# Mutating an antibody Fv against a Rheinheimera N-acetyltransferase

The target is an N-acetyltransferase from Rheinheimera, or possibly one domain of it.

Target sequence: MQVQHQIPQCCFIYQAEGAEARLEYRLFQAQGQPAVDLYHTFVPPEFRGQGIAALLTTAALEWARQQHLQIHASCSYVARQLEVSGKN

Starting antibody Fv: VH: QVQLQESGPGLVKPSETLSLTCAVSGYSISSGELWGWIRQPPGKGLEWIGSIYHDGSTAYNPSLKSRVTISVDTSKNQFSLKLSSVTAADTAVYYCAGIDLFIDAVLNWGQGTLVTVSS VL: QSVLTQPPSVSAAPGQKVTISCSGSSSNSGGYFVSWYQQLPGTAPKLLIYDNSKRPSGIPDRFSGSKSGTSATLGITGLQTGDEADYYCGTKDRSPGLVFGGGTKLEIK

This is the structural model for those sequences.
Amino acid sequence: MQVQHQIPQCCFIYQAEGAEARLEYRLFQAQGQPAVDLYHTFVPPEFRGQGIAALLTTAALEWARQQHLQIHASCSYVARQLEVSGKN
Amino acid sequence: QVQLQESGPGLVKPSETLSLTCAVSGYSISSGELWGWIRQPPGKGLEWIGSIYHDGSTAYNPSLKSRVTISVDTSKNQFSLKLSSVTAADTAVYYCAGIDLFIDAVLNWGQGTLVTVSS
Amino acid sequence: QSVLTQPPSVSAAPGQKVTISCSGSSSNSGGYFVSWYQQLPGTAPKLLIYDNSKRPSGIPDRFSGSKSGTSATLGITGLQTGDEADYYCGTKDRSPGLVFGGGTKLEIK
């Protein structure tokens, strides 16, 4: 696991060999409840096809669940991941 | 009640490092807020310098990033700013700040301390 | 130049109403909540409005805020001489951190 969580930057990052992938989020209040929107995932060409987006998404969802955050996913990749997990 | 107080030298020579400390009272620095520095040149607007979380992770204003270090000392309930290679353009009132992660707003401001960069 | 654009000044008489605009972009005020700060002469700023339109405890309801698209507006009714101050909008930017408007000086005539 080489995923790093950068709280002041609101992102999860994966770095290897001079390249960086990231998942960006925004914290907010939804009807007075703490919430997170996972809104952008970027995987550079160097990492494509290696499951890095799934690795970042898993880390973000685990963190959000442990923090009891209401989870929103405006990023289509993350929205698909939530749909698959919720059907299990 | 949260109170923030800046301390440090009010006069810094050009090319030297500006160094400030913010003491936090009435609240634990480890309680989940961001702690930041914001500056205001005399007669001008507000500029965010950077923020730190209690785990030591940071975010910096891209225009200042190469010269800024923000640190936290949880045992003293303090955080600090170092700004290297200062010029007259760095003369400003420096505020320490408590920033809420969920509303993206500065909830608490220090009183501010003027730092003048002059030979 | 400021990332968020505000008029440099506005003026009005006591008892009147003013509005102060704040214009940003999709990378900041278009995607994030806007806050407003009041800075009385010689003092630190204080939070006046957050989440576009909400008032912290102790802020009277003659202060109001709104946002439409990338533009935000601070409204002040029933102007008092004690409202003479600089007013700043602020929000998050996708380049990390906070960005502020250039400030608006409110003069009470």
């Amino acid at each position: 696991m080489q995923v790093q969580h950068q709280i002041p930057q609101c992102c999860f990052i994966y770095q290897a060999e001079g390249a960086e992938a990231r998942l960006e989020y925004r914290l907010f209040q939804a009807q007075g409840q703490p919430a997170v929107d996972l809104y952008h995932t970027f995987v550079p060409p160097e990492f494509r096809g290696q499951g890095i987006a799934a690795l970042l998404t898993t880390a973000a969802l685990e963190w959000a669940r442990q923090q009891h955050l209401q989870i929103h996913a405006s990023c289509s990749y993350v929205a698909r991941q939530l749909e698959v997990s919720g059907k299990n | 009640q949260v109170q923030l107080q800046e301390s440090g030298p009010g006069l810094v020579k050009p090319s030297e490092t500006l160094s400030l400390t913010c003491a936090v009272s009435g609240y634990s620095i480890s309680s989940g807020e961001l702690w930041g520095w914001i500056r205001q040149p005399p007669g001008k607007g507000l500029e965010w310098i950077g923020s730190i979380y209690h785990d030591g992770s940071t975010a910096y204003n891209p225009s200042l990033k190469s010269r800024v270090t923000i640190s936290v000392d949880t045992s003293k309930n303090q955080f600090s700013l170092k700004l290297s290679s200062v010029t007259a353009a760095d003369t400003a009132v420096y505020y320490c700040a408590g920033i809420d992660l969920f509303i993206d707003a500065v909830l608490n401001w220090g009183q501010g301390t003027l730092v003048t960069v002059s030979s | 130049q400021s990332v968020l654009t505000q008029p440099p000044s506005v003026s009005a008489a006591p008892g009147q109403k003013v509005t102060i605009s704040c214009s940003g972009s999709s990378s900041n005020s278009g995607g994030y909540f806007v806050s407003w700060y009041q800075q009385l002469p010689g003092t630190a700023p204080k939070l006046l409005i957050y989440d576009n339109s909400k008032r912290p405890s102790g802020i009277p309801d003659r202060f109001s805020g709104s946002k439409s698209g990338t533009s935000a507006t601070l409204g002040i009714t029933g102007l008092q001489t004690g409202d003479e101050a600089d007013y700043y909008c602020g929000t998050k930017d996708r380049s990390p951190g906070l960005v502020f408007g250039g400030g608006t000086k409110l003069e009470i005539k």

Numbering runs sequentially along each chain, without an antibody scheme. The structures here are modeled, so every effect on binding is a prediction and none is a measurement.

In the starting design, heavy-chain Leu34 of CDR-H1 and Tyr53, Ser57 and Ala59 of CDR-H2 gather around the target's Pro8, in a short helical stretch. Tyr53 also touches target Ile7, and heavy-chain Thr58 makes a backbone hydrogen bond to target Gln9. In CDR-H3, Leu101 lies against target Ile7 and Leu27, while Phe102 meets a hydrophobic patch of Leu27, Phe28, Pro34 and Leu69. Light-chain Tyr32 rests on the target's Arg26, on a strand. Each variant is built on the best design so far, the incumbent, and compared with it.

Variant 1. The mutation is heavy-chain Ala59 to Glu, replacing a methyl group that sits against target Pro8. The variant is expected to be a weaker binder, and the starting design remains the incumbent. The modeled complex has no reliable arrangement. A longer, charged side chain is plausibly a poor partner for the nonpolar proline ring.

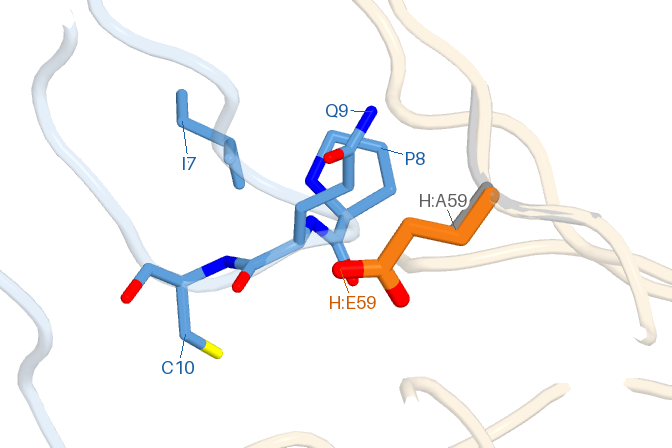
Heavy-chain Ala59 to Glu, laid onto the earlier pose near target Ile7, Pro8, Gln9 and Cys10, with the old side chain gray, the new one orange and target residues blue. Each close-up shows one of several predicted models, with close polar atoms joined by dashes; the text counts only contacts that most of the models share.

Variant 2. Light-chain Ser95 to Arg alters a CDR-L3 residue with no consistent target contact. This is predicted to be beneficial, and Arg95 is carried forward. The arginine makes no consistent contact in this model either, so the contacts leave the gain unexplained.

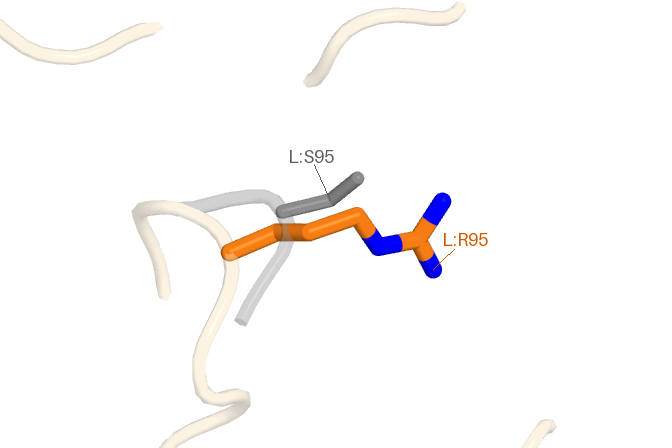
Light-chain Ser95 to Arg, with no target residue close enough to be drawn.

Variant 3. Heavy-chain Ala59 to Asp puts a shorter acid at the position beside target Pro8. The result is a large predicted loss, and the incumbent stays. The antibody adopts a different pose, with Asp59 making no lasting contact. A carboxylate pressed against proline would shed water without gaining a partner, which may be why the arrangement changes.

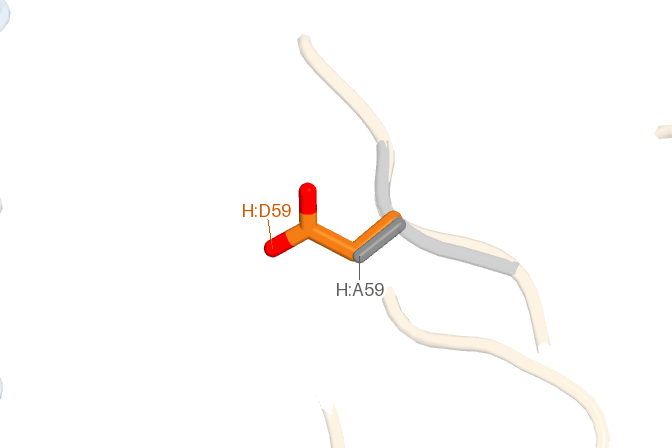
Heavy-chain Ala59 to Asp, with the old binder laid onto the new pose and no target residue near enough to be drawn.

Variant 4. Two CDR-L1 mutations come together, light-chain Tyr32 to Arg and Phe33 to Tyr. In the incumbent, Tyr32 touches target Arg26 and Phe33 touches target Phe28. The pair is predicted to bind more tightly, and both are kept. Arg32 has no regular partner here, while Tyr33 takes over the contact with Arg26. Heavy-chain Asp104 and light-chain Asp51 both form salt bridges to that arginine. Heavy-chain Ala59 also reaches target Gln9, and heavy-chain Leu101 leaves target Ile7. An aromatic ring and two acids suit an arginine well and probably explain the gain, though neither mutation can be credited alone.

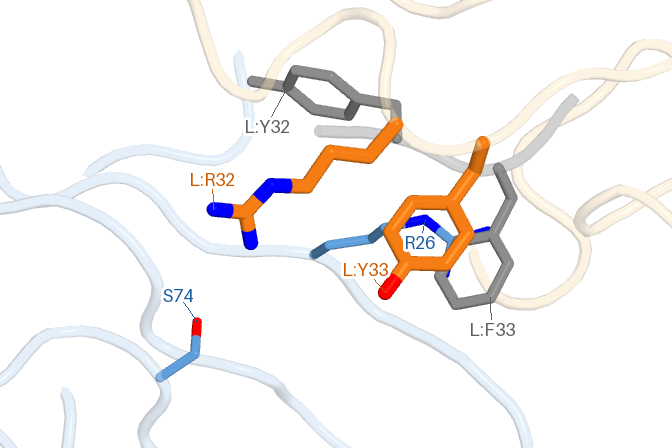
Light-chain Tyr32 to Arg and Phe33 to Tyr near target Arg26 and Ser74, with the old binder laid onto the new pose.

Variant 5. Heavy-chain Leu34 to Ala trims a residue touching target Pro8, and light-chain Ser29 to Thr adds a methyl group to one touching target Tyr39. The variant ranks lower and is set aside. Neither new residue keeps its contact, and the pose shifts. Heavy-chain Asp55 meets target Ile7, but heavy-chain Thr58 and Ala59 lose target Gln9, and the bridge from heavy-chain Asp104 to target Arg26 breaks. Less hydrophobic cover for Pro8 is a possible cause, but the threonine may contribute too.

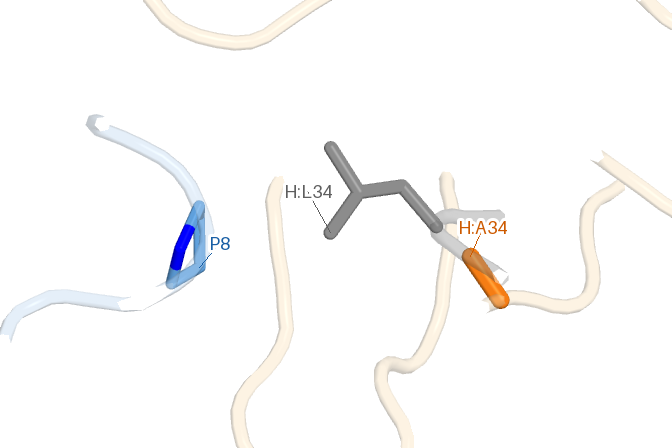
Heavy-chain Leu34 to Ala beside target Pro8.

Variant 6. Heavy-chain Asp104 to Glu lengthens an acid paired with target Arg26, while light-chain Arg95 to Ser restores the starting residue. In the current incumbent, Arg95 does reach the target, hydrogen bonding to Gln6, touching Gln9 and Cys11, and forming a salt bridge with Glu20, although it lies near the like-charged Arg22. The combination is predicted to be deleterious and is dropped. Ser95 retains none of these contacts, and Glu104 only grazes target Arg26 and Leu27. Light-chain Asp51 also loses its bridge to Arg26, light-chain Arg32 sits close to that positive charge, and heavy-chain Leu101 regains target Ile7. Lost charge pairing at either site could account for the result.

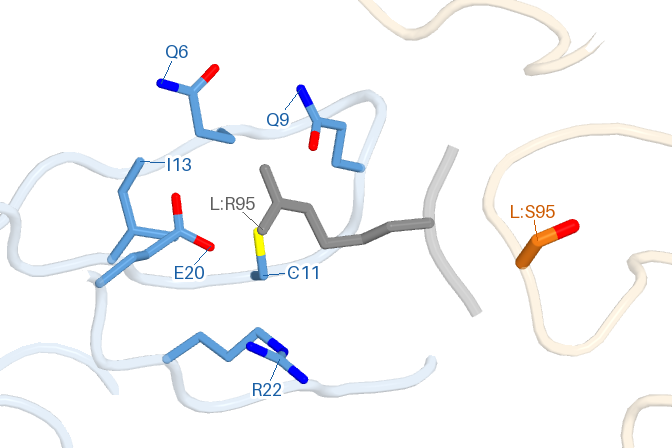
Light-chain Arg95 to Ser near target Gln6, Gln9, Cys11, Ile13, Glu20 and Arg22.

Variant 7. Heavy-chain Ala59 to Asp is tried on the present incumbent, where the alanine touches both Pro8 and Gln9 of the target. It is predicted to bind much more weakly, so Ala59 stays. No dependable pose emerges. This position seems to reject acids in every background tested, although charge and added size cannot be told apart as causes.

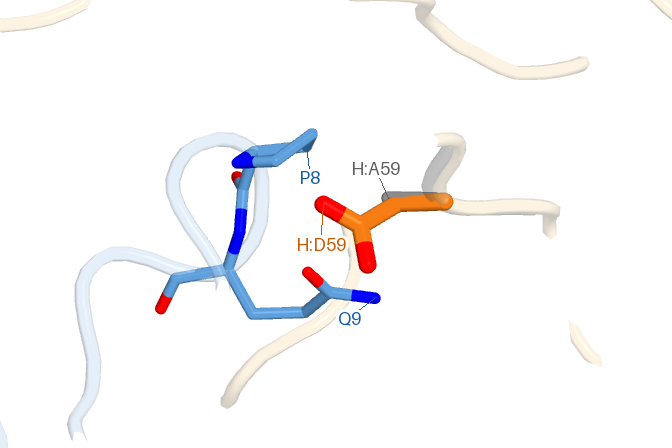
Heavy-chain Ala59 to Asp, laid onto the earlier pose beside target Pro8 and Gln9.

Variant 8. Heavy-chain His54 to Tyr changes a CDR-H2 residue that has no persistent contact with the target. The mutation is predicted to be neutral and is not adopted. The tyrosine finds no partner either, which suggests that belonging to a contacting loop is not enough to make a side chain matter.

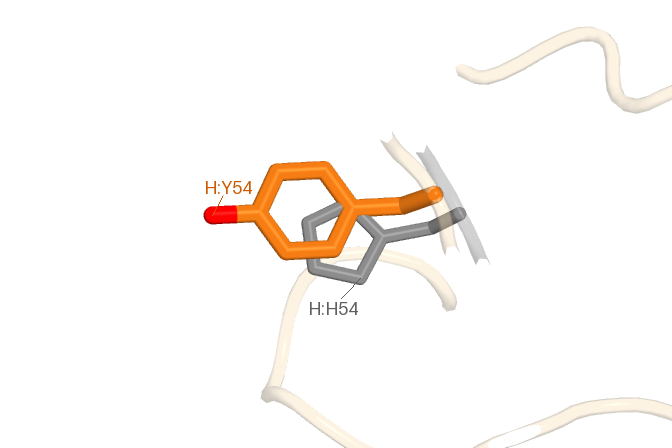
Heavy-chain His54 to Tyr, with no target residue within drawing range.

Variant 9. Heavy-chain Phe102 to His is combined with light-chain Arg95 to Asp. Phe102 covers target Leu27, Phe28, Pro34 and Leu69, while Arg95 pairs with target Glu20 and touches Gln6, Gln9 and Cys11. This variant is expected to be a far weaker binder, and the incumbent is retained. Its placement on the target is too uncertain to read contacts from. Histidine brings a smaller, polar ring to a hydrophobic patch, and aspartate could repel Glu20. Either or both may be responsible.

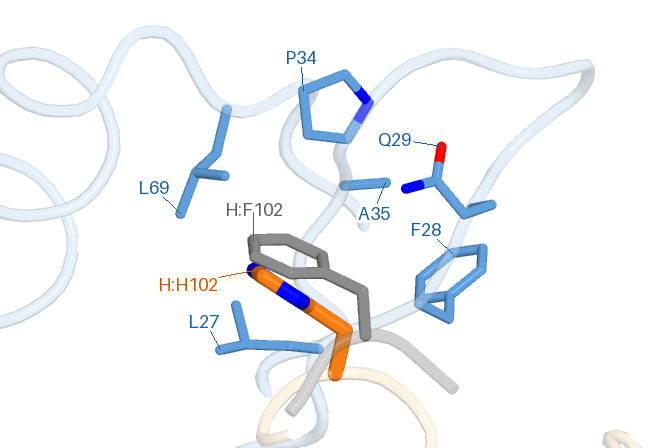
Heavy-chain Phe102 to His, laid onto the earlier pose among target Leu27, Phe28, Gln29, Pro34, Ala35 and Leu69.

Variant 10. Heavy-chain Leu101 to Val shortens a CDR-H3 side chain lying against target Leu27. It ranks much lower, and Leu101 is kept. Valine still touches Leu27, but light-chain Tyr33 moves from target Arg26 to Phe28, and light-chain Asp51 loses its bridge to Arg26. Light-chain Arg94 picks up target Tyr39. The shorter, beta-branched residue may alter how the loop seats and so disturb the arginine site. A mutation can preserve its own contact while costing others.

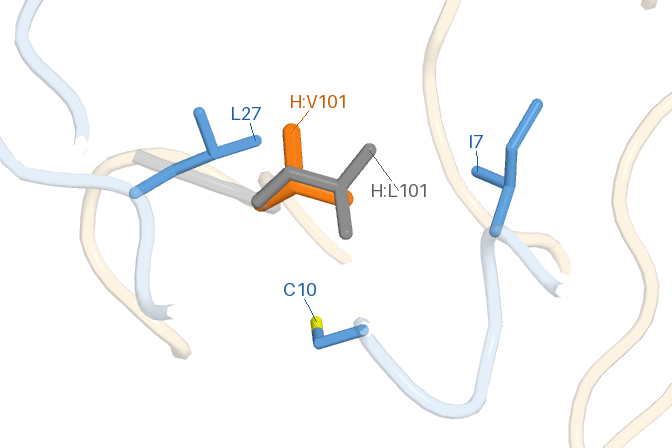
Heavy-chain Leu101 to Val near target Ile7, Cys10 and Leu27.

Variant 11. Heavy-chain Tyr53 to Trp enlarges the ring resting on target Ile7 and Pro8. A large predicted loss follows, leaving the incumbent in place. The model settles on no trustworthy pose, so the reason is uncertain, but the indole may be too bulky to fit beside this stretch of the target.

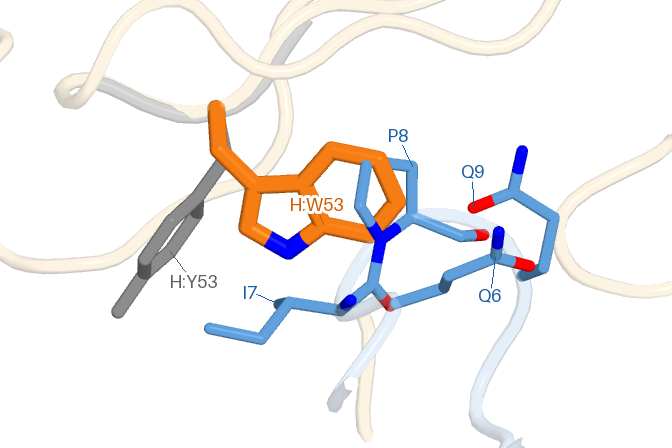
Heavy-chain Tyr53 to Trp, laid onto the earlier pose near target Gln6, Ile7, Pro8 and Gln9.

Variant 12. The mutation is light-chain Arg94 to Tyr, in CDR-L3. The arginine forms a salt bridge with target Glu24 and a hydrogen bond to target His40, but sits close to the target's Arg22. The change brings a predicted gain, and this variant becomes the incumbent. Tyr94 spreads across target Gln9, Cys11, Arg22 and Glu24 and hydrogen bonds to Glu20. Heavy-chain Asp104 fits more closely against target Arg26, although heavy-chain Thr58 loses its backbone bond to Gln9 and light-chain Asp93 lies near the like-charged Glu24. Where a surface mixes charges, a neutral ring with a hydroxyl can probably cover it without the repulsion an arginine incurs.

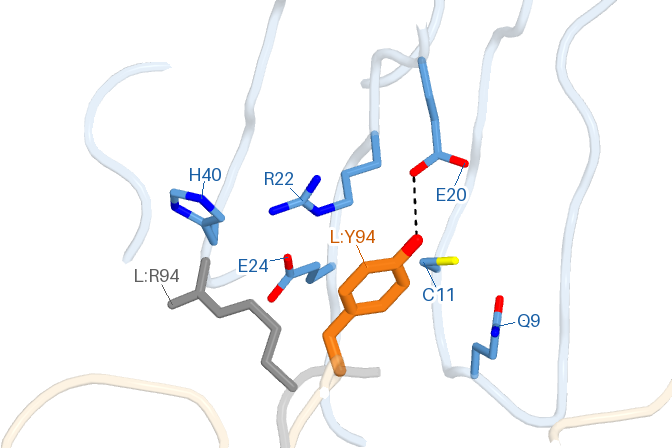
Light-chain Arg94 to Tyr among target Gln9, Cys11, Glu20, Arg22, Glu24 and His40.

Variant 13. Heavy-chain Leu34 to Phe comes with light-chain Gly30 to Arg. The leucine touches target Pro8, and the glycine just brushes target Tyr39. The pair is predicted to bind more weakly and is not retained. Phe34 reaches target Ile7, Pro8 and Cys10, and Arg30 lies against Tyr39. The heavy-chain Thr58 bond to target Gln9 and the light-chain Arg95 bridge to target Glu20 both return. However, heavy-chain Tyr53 loses Pro8 and light-chain Tyr94 loses Gln9. Crowding, or the loss of a flexible glycine, might outweigh the additions, but the contacts give no clear answer.

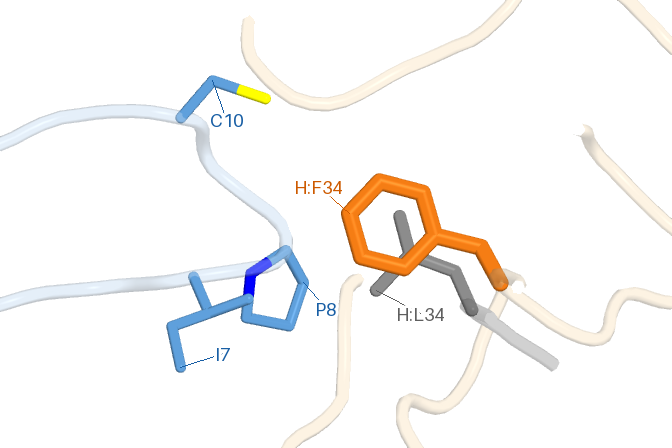
Heavy-chain Leu34 to Phe near target Ile7, Pro8 and Cys10.

Variant 14. Light-chain Tyr33 to Phe removes the hydroxyl from the ring that lies against target Arg26. Predicted binding is about the same, and Tyr33 remains. Phenylalanine keeps the contact with the arginine, so the hydroxyl appears to add little in this background.

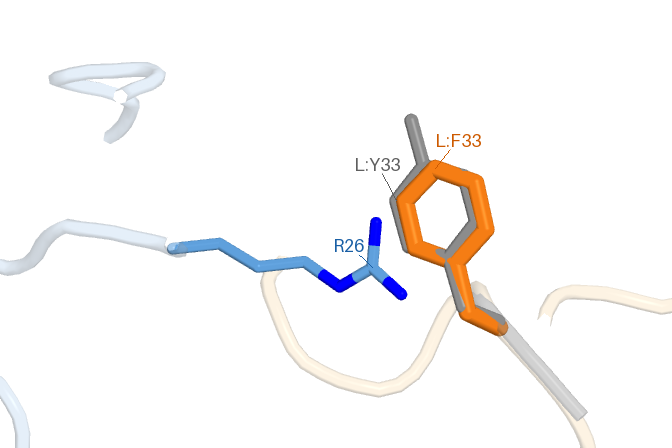
Light-chain Tyr33 to Phe beside target Arg26.

Variant 15. Heavy-chain Tyr53 to Leu puts an aliphatic side chain in place of the ring touching target Ile7 and Pro8. The variant ranks about level with the incumbent, which carries on unchanged. Leucine holds Ile7 but gives up Pro8. Taken with the tryptophan result, this suggests that the position needs no aromatic ring but has a size limit.

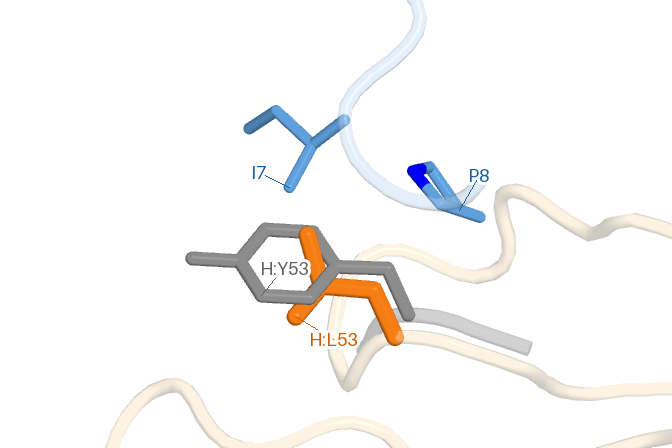
Heavy-chain Tyr53 to Leu beside target Ile7 and Pro8.

Variant 16. Light-chain Tyr33 to Leu makes the same kind of exchange next to target Arg26. It is predicted to be strongly deleterious, and Tyr33 is kept. Leucine makes no lasting contact, the pose shifts, and both heavy-chain Asp104 and light-chain Asp51 lose their bridges to Arg26. Heavy-chain Thr58 and Leu101 regain target Gln9 and Ile7, respectively. Since phenylalanine is tolerated, a flat aromatic face probably holds the arginine where the acids can reach it, perhaps through a cation–π interaction.

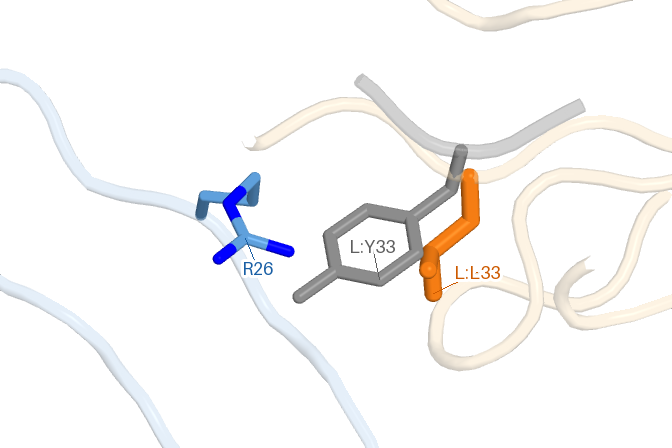
Light-chain Tyr33 to Leu near target Arg26, with the old binder laid onto the new pose.

The best design overall is variant 12, which is expected to be a much stronger binder than the start and has a confidently modeled interface. Its mutations are all in the light chain: Tyr32 to Arg, Phe33 to Tyr, Arg94 to Tyr and Ser95 to Arg. In this model, light-chain Arg32 forms a salt bridge with target Asp37, and light-chain Lys54 hydrogen bonds to the backbone of target Gln29.

Final design: VH: QVQLQESGPGLVKPSETLSLTCAVSGYSISSGELWGWIRQPPGKGLEWIGSIYHDGSTAYNPSLKSRVTISVDTSKNQFSLKLSSVTAADTAVYYCAGIDLFIDAVLNWGQGTLVTVSS VL: QSVLTQPPSVSAAPGQKVTISCSGSSSNSGGRYVSWYQQLPGTAPKLLIYDNSKRPSGIPDRFSGSKSGTSATLGITGLQTGDEADYYCGTKDYRPGLVFGGGTKLEIK

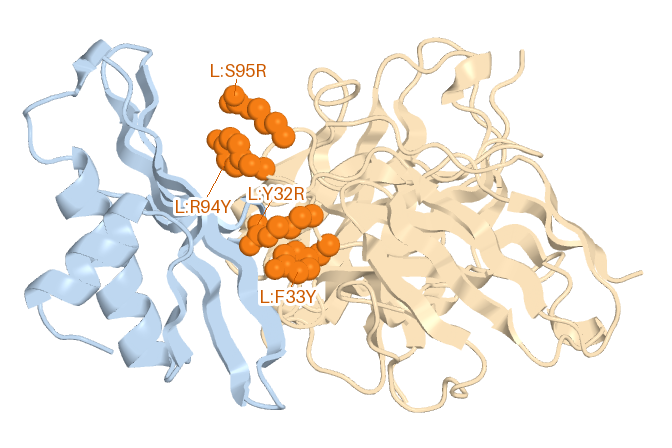
The whole final complex, with the target pale blue, the binder pale orange and side chains that differ from the start shown as orange spheres.

The predictions favor a binder that surrounds the target's Arg26 with an aromatic ring, Tyr or Phe at light-chain 33, and with the aspartates at heavy-chain 104 and light-chain 51. On the target's mixed charges at Glu20, Arg22 and Glu24, they prefer Tyr to Arg at light-chain 94. They also favor Arg over Ser at light-chain 95, though its contacts come and go.

The target's hydrophobic sites appear to want a close fit. Its patch around Leu27 and Phe28 suits heavy-chain Leu101 and Phe102, and its Ile7 and Pro8 suit heavy-chain Leu34, a small Ala59, and Tyr or Leu at 53. The evidence for Leu34, Phe102 and Asp104 comes only from paired mutations and modeled contacts. The clearest things to avoid are acids at heavy-chain 59, Trp at heavy-chain 53, Val at heavy-chain 101 and loss of the ring at light-chain 33.